Target, D,D-heptose 1,7-bisphosphate phosphatase from Desulfobacterales: MDSDTEKLIKENENSPVIFLDRDGVINQDSPEYIKNRSEFHFIPGSIEAIRLLTQNSFTCIVISNQSMVNRKISTLKDLMEIHSYMLSELNSQGGHIHDIFYCPHKPDENCMCRKPKPAMIEAAASKYSIDISQSIMIGDSLKDIQCAHNAGCHAILVRTGNGKKTESLLSENGLKTSFVADCLLDAAKWVVKN

Starting binder, a nanobody (VHH), numbered sequentially: EVQLVESGGGLVQPGGSLRLSCAASGRTSGELANGWFRQAPGKGRELVASIGNFFGKTYYPDSVEGRFTISRDNAKRMVYLQMNSLRAEDTAVYYCAALYKDPSGEYLLYWGQGTQVTVSS

A model of the two together, with the target as the first chain:
Amino acid sequence: MDSDTEKLIKENENSPVIFLDRDGVINQDSPEYIKNRSEFHFIPGSIEAIRLLTQNSFTCIVISNQSMVNRKISTLKDLMEIHSYMLSELNSQGGHIHDIFYCPHKPDENCMCRKPKPAMIEAAASKYSIDISQSIMIGDSLKDIQCAHNAGCHAILVRTGNGKKTESLLSENGLKTSFVADCLLDAAKWVVKN
Amino acid sequence: EVQLVESGGGLVQPGGSLRLSCAASGRTSGELANGWFRQAPGKGRELVASIGNFFGKTYYPDSVEGRFTISRDNAKRMVYLQMNSLRAEDTAVYYCAALYKDPSGEYLLYWGQGTQVTVSS
């Protein structure tokens, strides 16, 4: 590798990390929670989206609130089975999720990790030496966009899940995004083109 | 394959301005950054501006900071270098460069053929 290539790489070496909400972004959301593997259904295009990001050398990390665990609606074992299924299906199609961070707490537990608090993004950044300012959080809810703002990373809103409702609330909450996508695949296409 | 074609070079008086353009064609996926390099006679090639593909982060060395501005128009696939307050020491051949990362993780750097900038009274 010649010195001119090294100079340009040095000034641009930190590839963006893509932080992904799970429910309403990767998979169909439910007001009754996604309790086990049989309830987990990919949103059309999500597998293709994560494959596209992986093929373009983006690192994808999941950041999700999973209060169903501490609400005792489902178990940690069930959650791990959902994660294993999701990862297996993505890998079989050439997509890769590098790590999954989740918060099992209910809102009233006053934990340190539940979105919109930035702690899960910060933990990922500490673990993998991520430049948060060059990273993107893709989510469908106000908590996701607020989490991105609180962490100091960029945000993309998807209109799947709760995203259409969230879109109508951005202005009154003083929140902006870099892009509003119809779905994760639309977001991924925007990311790889930009 | 990526092809880059520079234009806009020429002769200019000290204190003057020039705007260089770089038109890109070919492959679009994997682009990480664009840069402008220059090489004066008898000297090594130096990076004078770069712009990141995602959020437009720019870099300039001290020798040109405040005088040179890189910008990009993604729809037209154009990269520009606005050069103001030009000095004799800015005389060089200017090269547009594009940094790509292939799916295997290897970096590729594409170059234009260069355009001459001469700053002389």

The site combines the target's N-terminal helix, including Asp4, Leu8, Ile9 and Asn12, with a neighboring surface formed by Pro16, Phe58, Gln134, Ile136, His154 and Val191. The binder's framework and CDR3 lie along the helix, while Phe54 and Phe55 of CDR2 cover the second surface. All structures and binding effects are computed, so they are plausible estimates rather than measurements. Each design mutates the incumbent, the best binder so far, and is compared with it.

One would expect the Leu99Asn/Leu109Asn design to bind more weakly than the starting binder. In CDR3, Leu99 packs against target Leu8 and Ile9, and Leu109 against target Asp4 and Thr5. The mutant has no reliable pose, possibly because polar amides replace these hydrophobic contacts poorly.

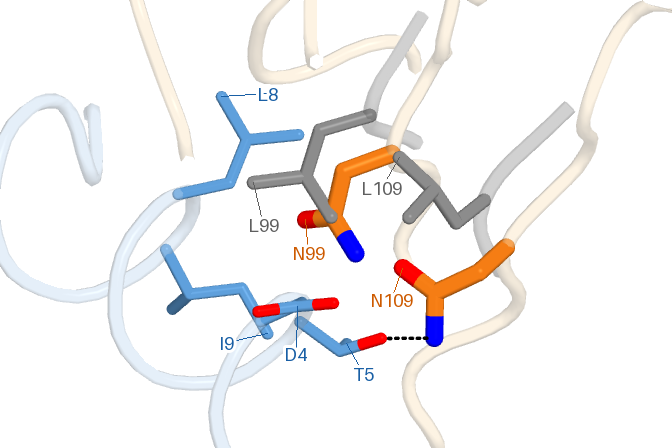
Leu99Asn and Leu109Asn near target Asp4, Thr5, Leu8 and Ile9, with old side chains gray, new ones orange and target residues blue. Each close-up shows one of several predicted models, with close polar atoms joined by dashes; the text goes by what most predictions agree on, which may be fewer bonds.

For Gly52Lys/Asn53Ser/Phe54Val in CDR2, the predicted verdict is worsened binding. Gly52 and Asn53 only graze the target, whereas Phe54 rests on target Pro16, Phe58, Val191 and Asn194. The mutant cannot be placed confidently, leaving the responsible mutation unidentified.

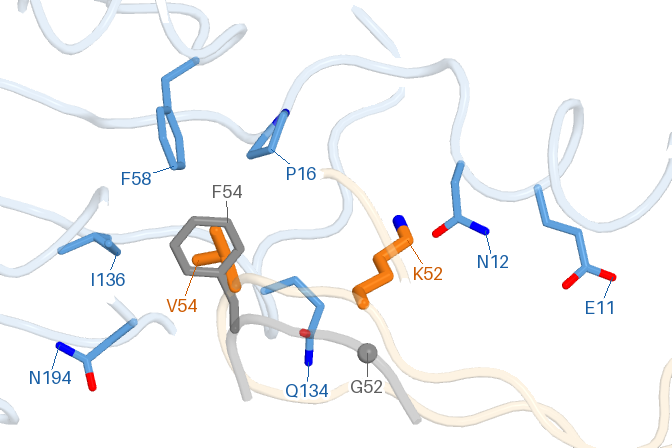
Phe54Val and Gly52Lys with target Asn12, Pro16, Phe58 and Ile136.

Gly52Lys/Asn53Ser/Tyr59Lys is predicted to improve binding. Where glycine offers no side chain, Lys52 hydrogen-bonds to the backbone of target Glu11 and packs against target Gln134. Ser53 remains peripheral, and Lys59 gives up the tyrosine's packing on target Glu11. In the framework, Leu47 gains a backbone hydrogen bond to target Asp4, while Arg45 loses its salt bridge there. The reach of Lys52 may help, though its effect is not isolated. This design becomes the incumbent.

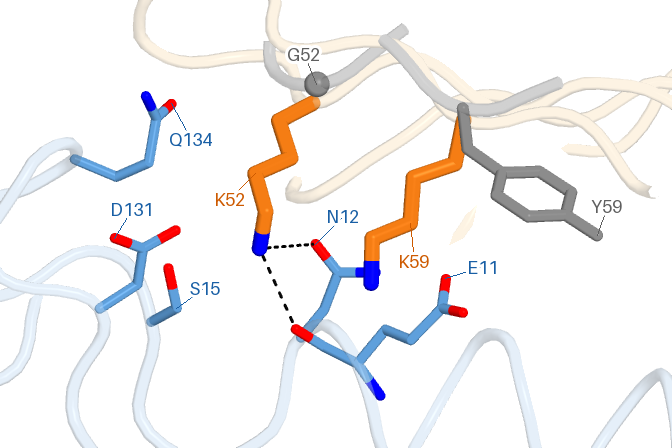
Gly52Lys and Tyr59Lys with target Glu11, Asn12 and Gln134.

The Ser29Pro/Tyr107Ile design shows much better predicted binding. Pro29 in CDR1, like the serine, only brushes target Gln55. Ile107 in CDR3 keeps the tyrosine's contact with target Glu13 but not with Ile9. The gains appear elsewhere: binder Leu32 and Ala33 settle against target Glu13 and Asn12, respectively, and binder Lys101 hydrogen-bonds to the Glu13 backbone. A stiffer CDR1 or a smaller residue at 107 may let the loops seat more closely. Both mutations join the incumbent.

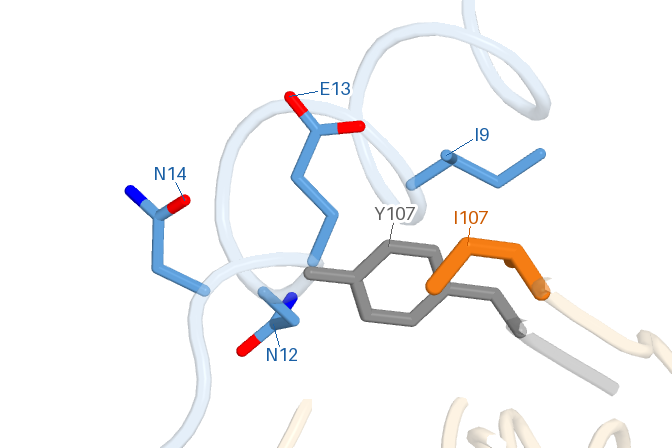
Tyr107Ile with target Ile9, Asn12, Glu13 and Asn14.

Should Leu32Gln/Phe54Val be made, recognition is predicted to deteriorate sharply. Gln32 trades packing on target Glu13 for glancing contacts. The incumbent's Phe54 spans target Pro16, Ile18, Phe58, Gln134, Ile136 and Val191, of which valine retains only Pro16 and Phe58. Either loss could contribute.

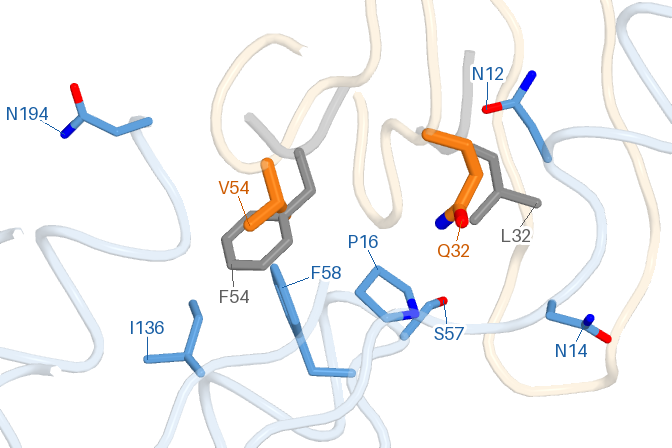
Phe54Val and Leu32Gln with target Asn12, Pro16, Phe58 and Ile136.

One would expect Lys52Thr/Phe54Leu/Lys101Tyr to bind far more weakly than the incumbent. No dependable pose emerges. Besides removing the ring at 54, the design replaces Lys52, which hydrogen-bonds to target Glu11 and Asn12, and Lys101, which does so to target Glu13, Ser15 and Ser57. Threonine is shorter and tyrosine stiffer than lysine, so they may miss these partners.

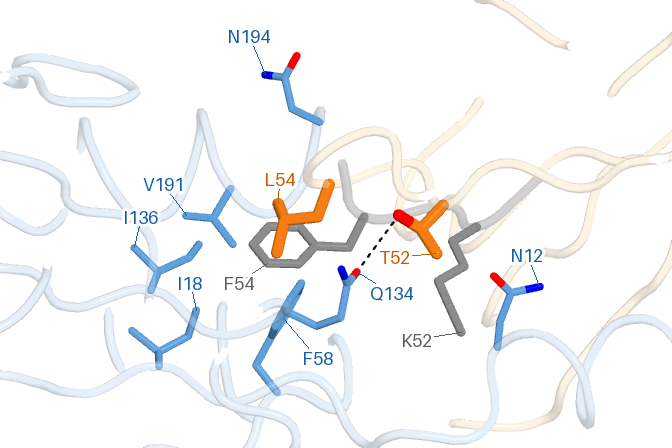
Phe54Leu and Lys52Thr with target Asn12, Phe58, Gln134 and Ile136.

For Ser53Leu/Leu99Asp/Lys101Arg, the computed verdict is greatly worsened binding. Ser53 contributes little contact, but aspartate puts a charge where Leu99 packs against target Ile9 and Asn12, which is probably costly. Arginine keeps the charge of Lys101 while altering its hydrogen-bonding geometry. With the pose uncertain, these effects cannot be separated.

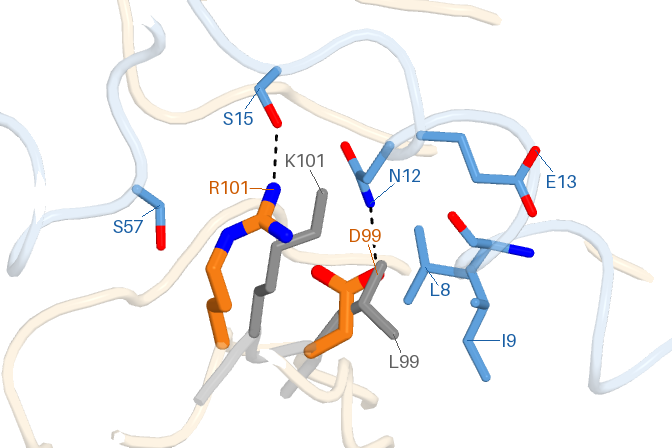
Lys101Arg and Leu99Asp with target Ile9, Asn12, Glu13 and Ser15.

Gly30Tyr/Phe54Tyr/Leu99Val is predicted to reduce binding considerably. Tyr30 adds packing on target Ser57, which glycine only skims. However, Tyr54 loses target Ile18 and Gln134, and the shorter Val99 contacts target Leu8 instead of Ile9 and Asn12. The hydroxyl at 54 may fit poorly in its largely nonpolar surroundings.

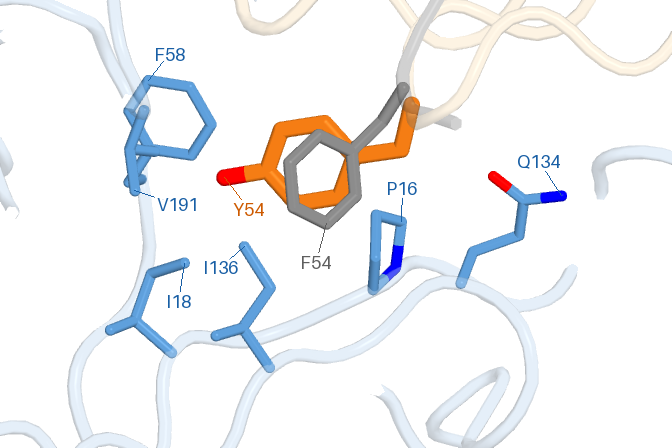
Phe54Tyr with target Pro16, Ile18, Phe58, Ile136 and Val191.

The Gly30Asp/Lys57Leu/Leu99Lys design shows much poorer predicted binding. Its placement is unresolved. Leucine cannot maintain the salt bridge from binder Lys57 to target Asp131, and lysine at 99 brings a charge to the spot beside target Ile9. Asp30 also replaces a flexible glycine near target Asn56 and Ser57.

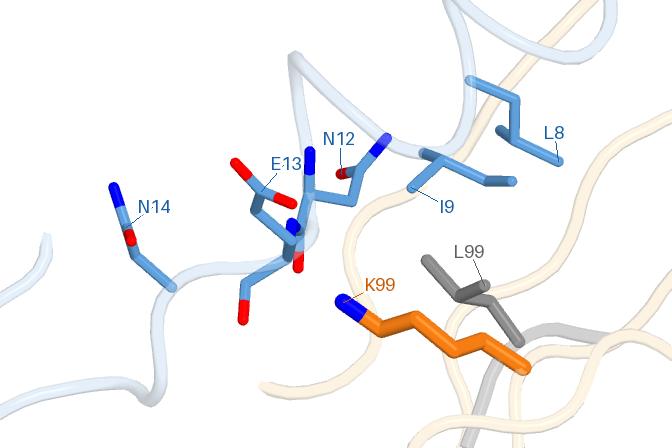
Leu99Lys, laid onto the earlier design's pose, with target Leu8, Ile9 and Asn12.

With Ala33Leu/Phe54Met/Phe55Met, recognition is expected to deteriorate. Leu33 keeps target Asn12 and adds Leu8. Met55 preserves the ring's contacts with target Gln134, Ile136 and His154, but Met54 loses Gln134 and Val191. The salt bridge to target Asp131 passes from binder Lys57 to Lys52, which releases the target Glu11 backbone. Flexible methionines may cover this surface less firmly than aromatic rings.

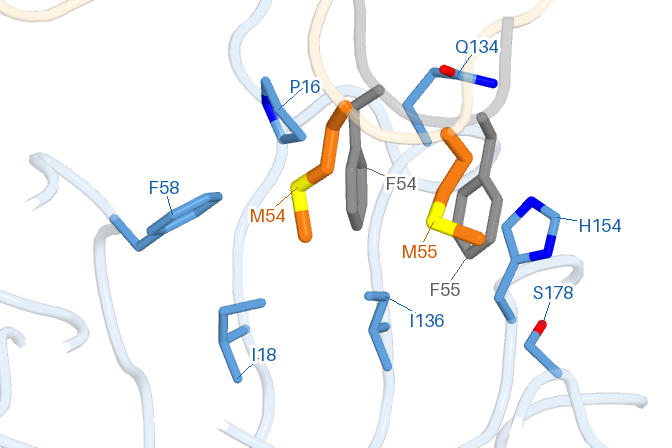
Phe54Met and Phe55Met with target Pro16, Phe58, Ile136 and His154.

One would expect Lys52Ser/Lys59Tyr/Ile107Tyr to bind much more weakly. Ser52 hydrogen-bonds to target Gln134 instead of Glu11 and Asn12. The restored Tyr59 and Tyr107 pack against target Glu11 and Ile9, respectively, but binder Leu32 leaves target Glu13 and binder Leu99 leaves target Asn12. The rings apparently do not compensate for the looser hold on this stretch.

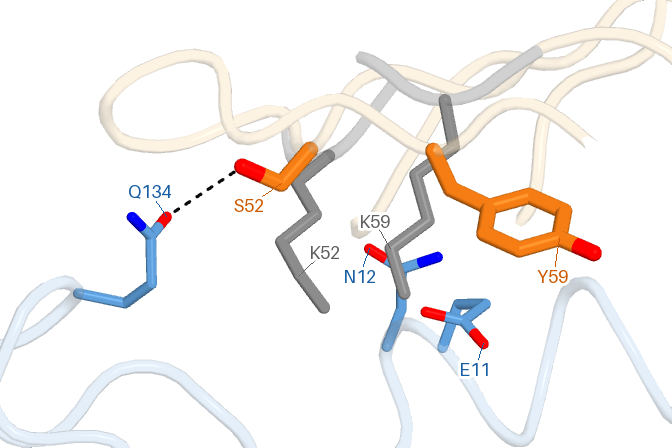
Lys52Ser and Lys59Tyr with target Glu11, Asn12 and Gln134.

For Lys52Tyr/Phe54Tyr/Phe55Tyr, the predicted verdict is severely worsened binding. The mutant has no trustworthy pose. It removes the lysine's hydrogen bonds and adds hydroxyls to both rings that lie against target Ile136, so crowding and burial of polar groups are plausible causes.

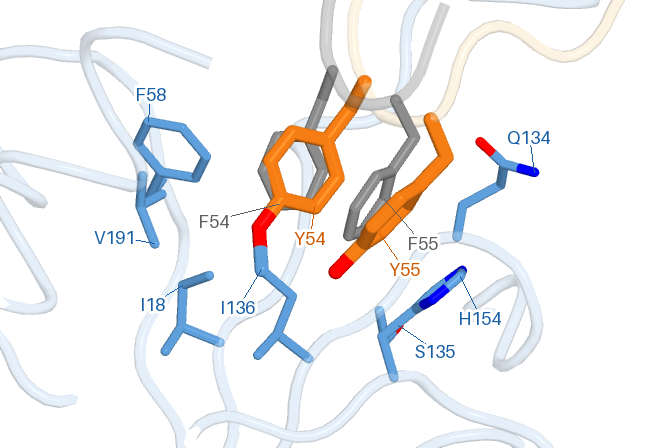
Phe54Tyr and Phe55Tyr with target Phe58, Gln134, Ile136 and His154.

Pro29Leu/Gly30Arg/Leu32Tyr in CDR1 is predicted to reduce binding. Arg30 reaches target Phe58 and the Val192 backbone, but neither Leu29 nor Tyr32 holds a stable contact, so the packing of Leu32 on target Glu13 is gone. The binder shifts, and its Lys52 and Phe54 lose target Asn12 and Ile18, respectively. The bulkier loop may gain its contacts at the expense of the overall fit.

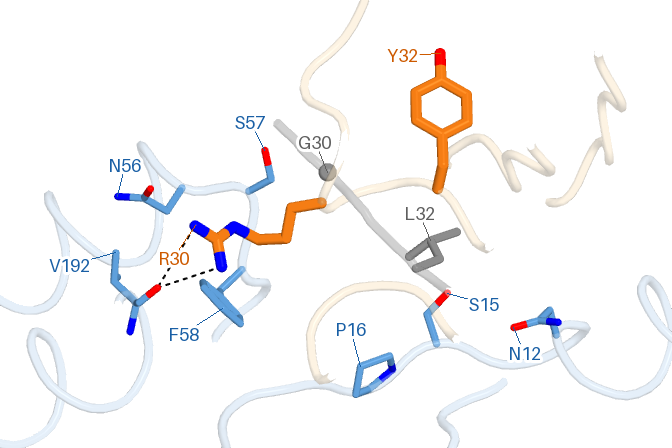
Gly30Arg and Leu32Tyr with target Asn12, Ser57, Phe58 and Val192.

The Gly30Asp/Asn34Ser/Ala97Asp design shows far poorer predicted binding. The original residues make only slight contact, Gly30 with target Asn56 and Ser57 and the others with target Leu8, and no convincing pose is obtained. The contacts do not explain so large a decline, though a charge near the hydrophobic Leu8 could be unfavorable.

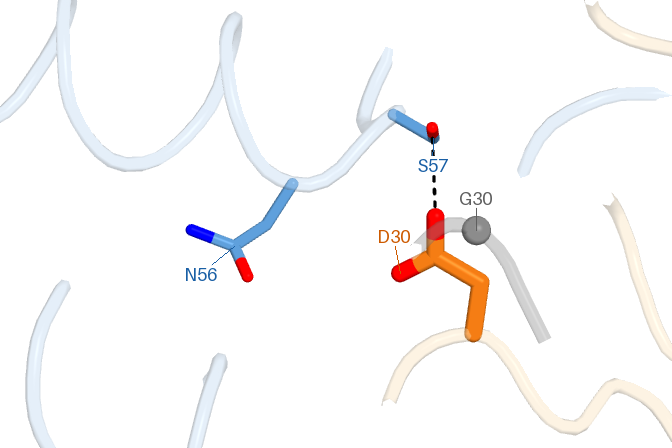
Gly30Asp with target Asn56 and Ser57.

Should Leu32Asp/Leu99Phe/Leu109Gly be made, recognition is expected to deteriorate greatly. The pose is again indeterminate. Asp32 would face the like charge of target Glu13, Phe99 may be too bulky against target Ile9 and Asn12, and Gly109 removes a side chain lightly touching the target helix.

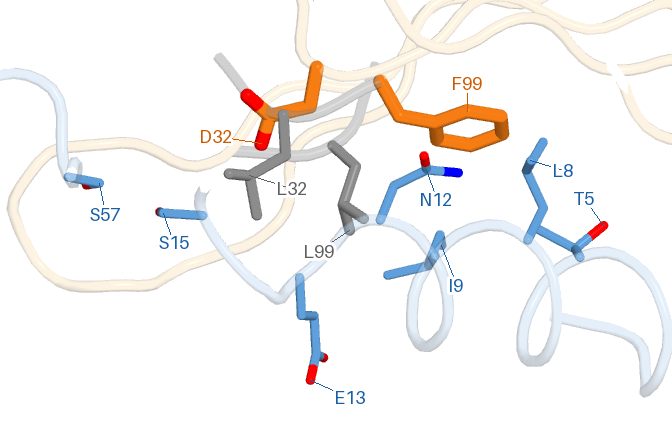
Leu99Phe and Leu32Asp with target Leu8, Ile9, Asn12 and Glu13.

One would expect Gly30Asn/Phe55Thr to bind far more weakly. Asn30, like glycine, makes only marginal contact. Thr55 retains target Gln134 but loses Ile136 and His154, suggesting that a small polar residue cannot cover this patch. Binder Lys57 also loses its salt bridge to target Asp131.

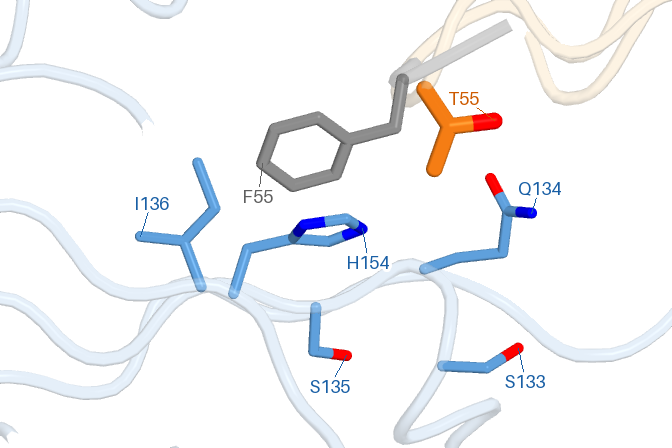
Phe55Thr with target Gln134, Ile136 and His154.

For Glu31Tyr/Phe54Val/Asp102Asn, the predicted verdict is improved binding. Tyr31 and Asn102 lightly touch target Asn194 and Ser57, respectively, where the acidic residues had no steady contact. Val54 keeps only target Phe58 from the ring's packing but forms a backbone-to-backbone hydrogen bond with Asn194. Binder Arg72 also bonds to the Asn194 backbone, and the backbone of binder Gly30 to target Asn56, while the Lys52 bond to target Asn12 and the Lys57 salt bridge are lost. Since Phe54Val also appears in designs that fare worse, its effect seems to depend on accompanying mutations, with the new hydrogen bonds perhaps offsetting lost packing. This design becomes the incumbent.

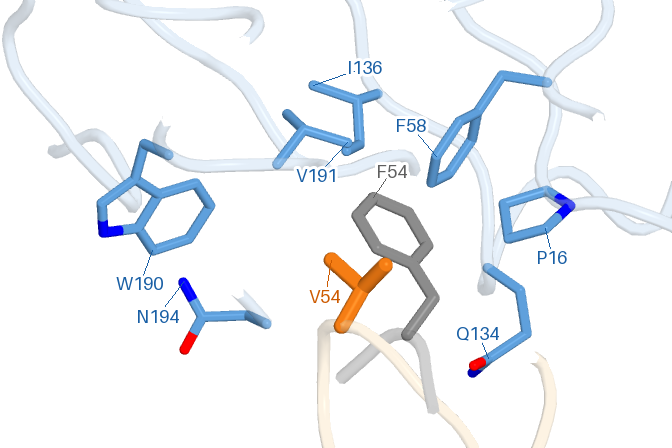
Phe54Val with target Pro16, Phe58, Ile136 and Asn194.

That incumbent is the best design overall, with a confidently modelled interface and much better predicted binding than the start. It carries Ser29Pro, Glu31Tyr, Gly52Lys, Asn53Ser, Phe54Val, Tyr59Lys, Asp102Asn and Tyr107Ile.

Final binder: EVQLVESGGGLVQPGGSLRLSCAASGRTPGYLANGWFRQAPGKGRELVASIKSVFGKTKYPDSVEGRFTISRDNAKRMVYLQMNSLRAEDTAVYYCAALYKNPSGEILLYWGQGTQVTVSS

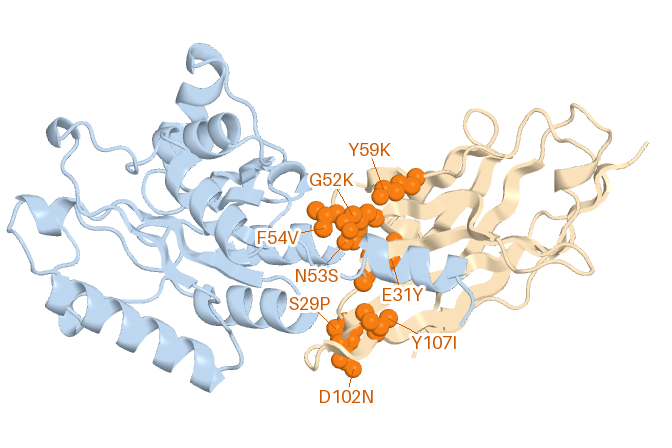
The final complex, with the target pale blue, the binder pale orange and side chains that differ from the start as orange spheres.

The predictions favor a binder that covers the target's N-terminal helix with nonpolar side chains: Phe37 and Leu47 against target Asp4 and Leu8, Leu99 and Ile107 against target Ile9, Ala33 against target Asn12, and Leu32 against target Glu13. They also favor Phe55 on target Ile136 and His154, and Lys101 hydrogen-bonding to target Glu13 and Ser57. Binder position 54 suits a hydrophobic residue on target Phe58, either phenylalanine with broad packing or valine accompanied by hydrogen bonds to target Asn194. Lysine at 52 persists through the improved designs, although it has no firm final contact. Because every design combines mutations, the warnings are inferences: the predictions disfavor replacing Leu32, Leu99 or Phe55, especially with polar or charged residues, adding a side chain at Gly30, or placing tyrosine at 54.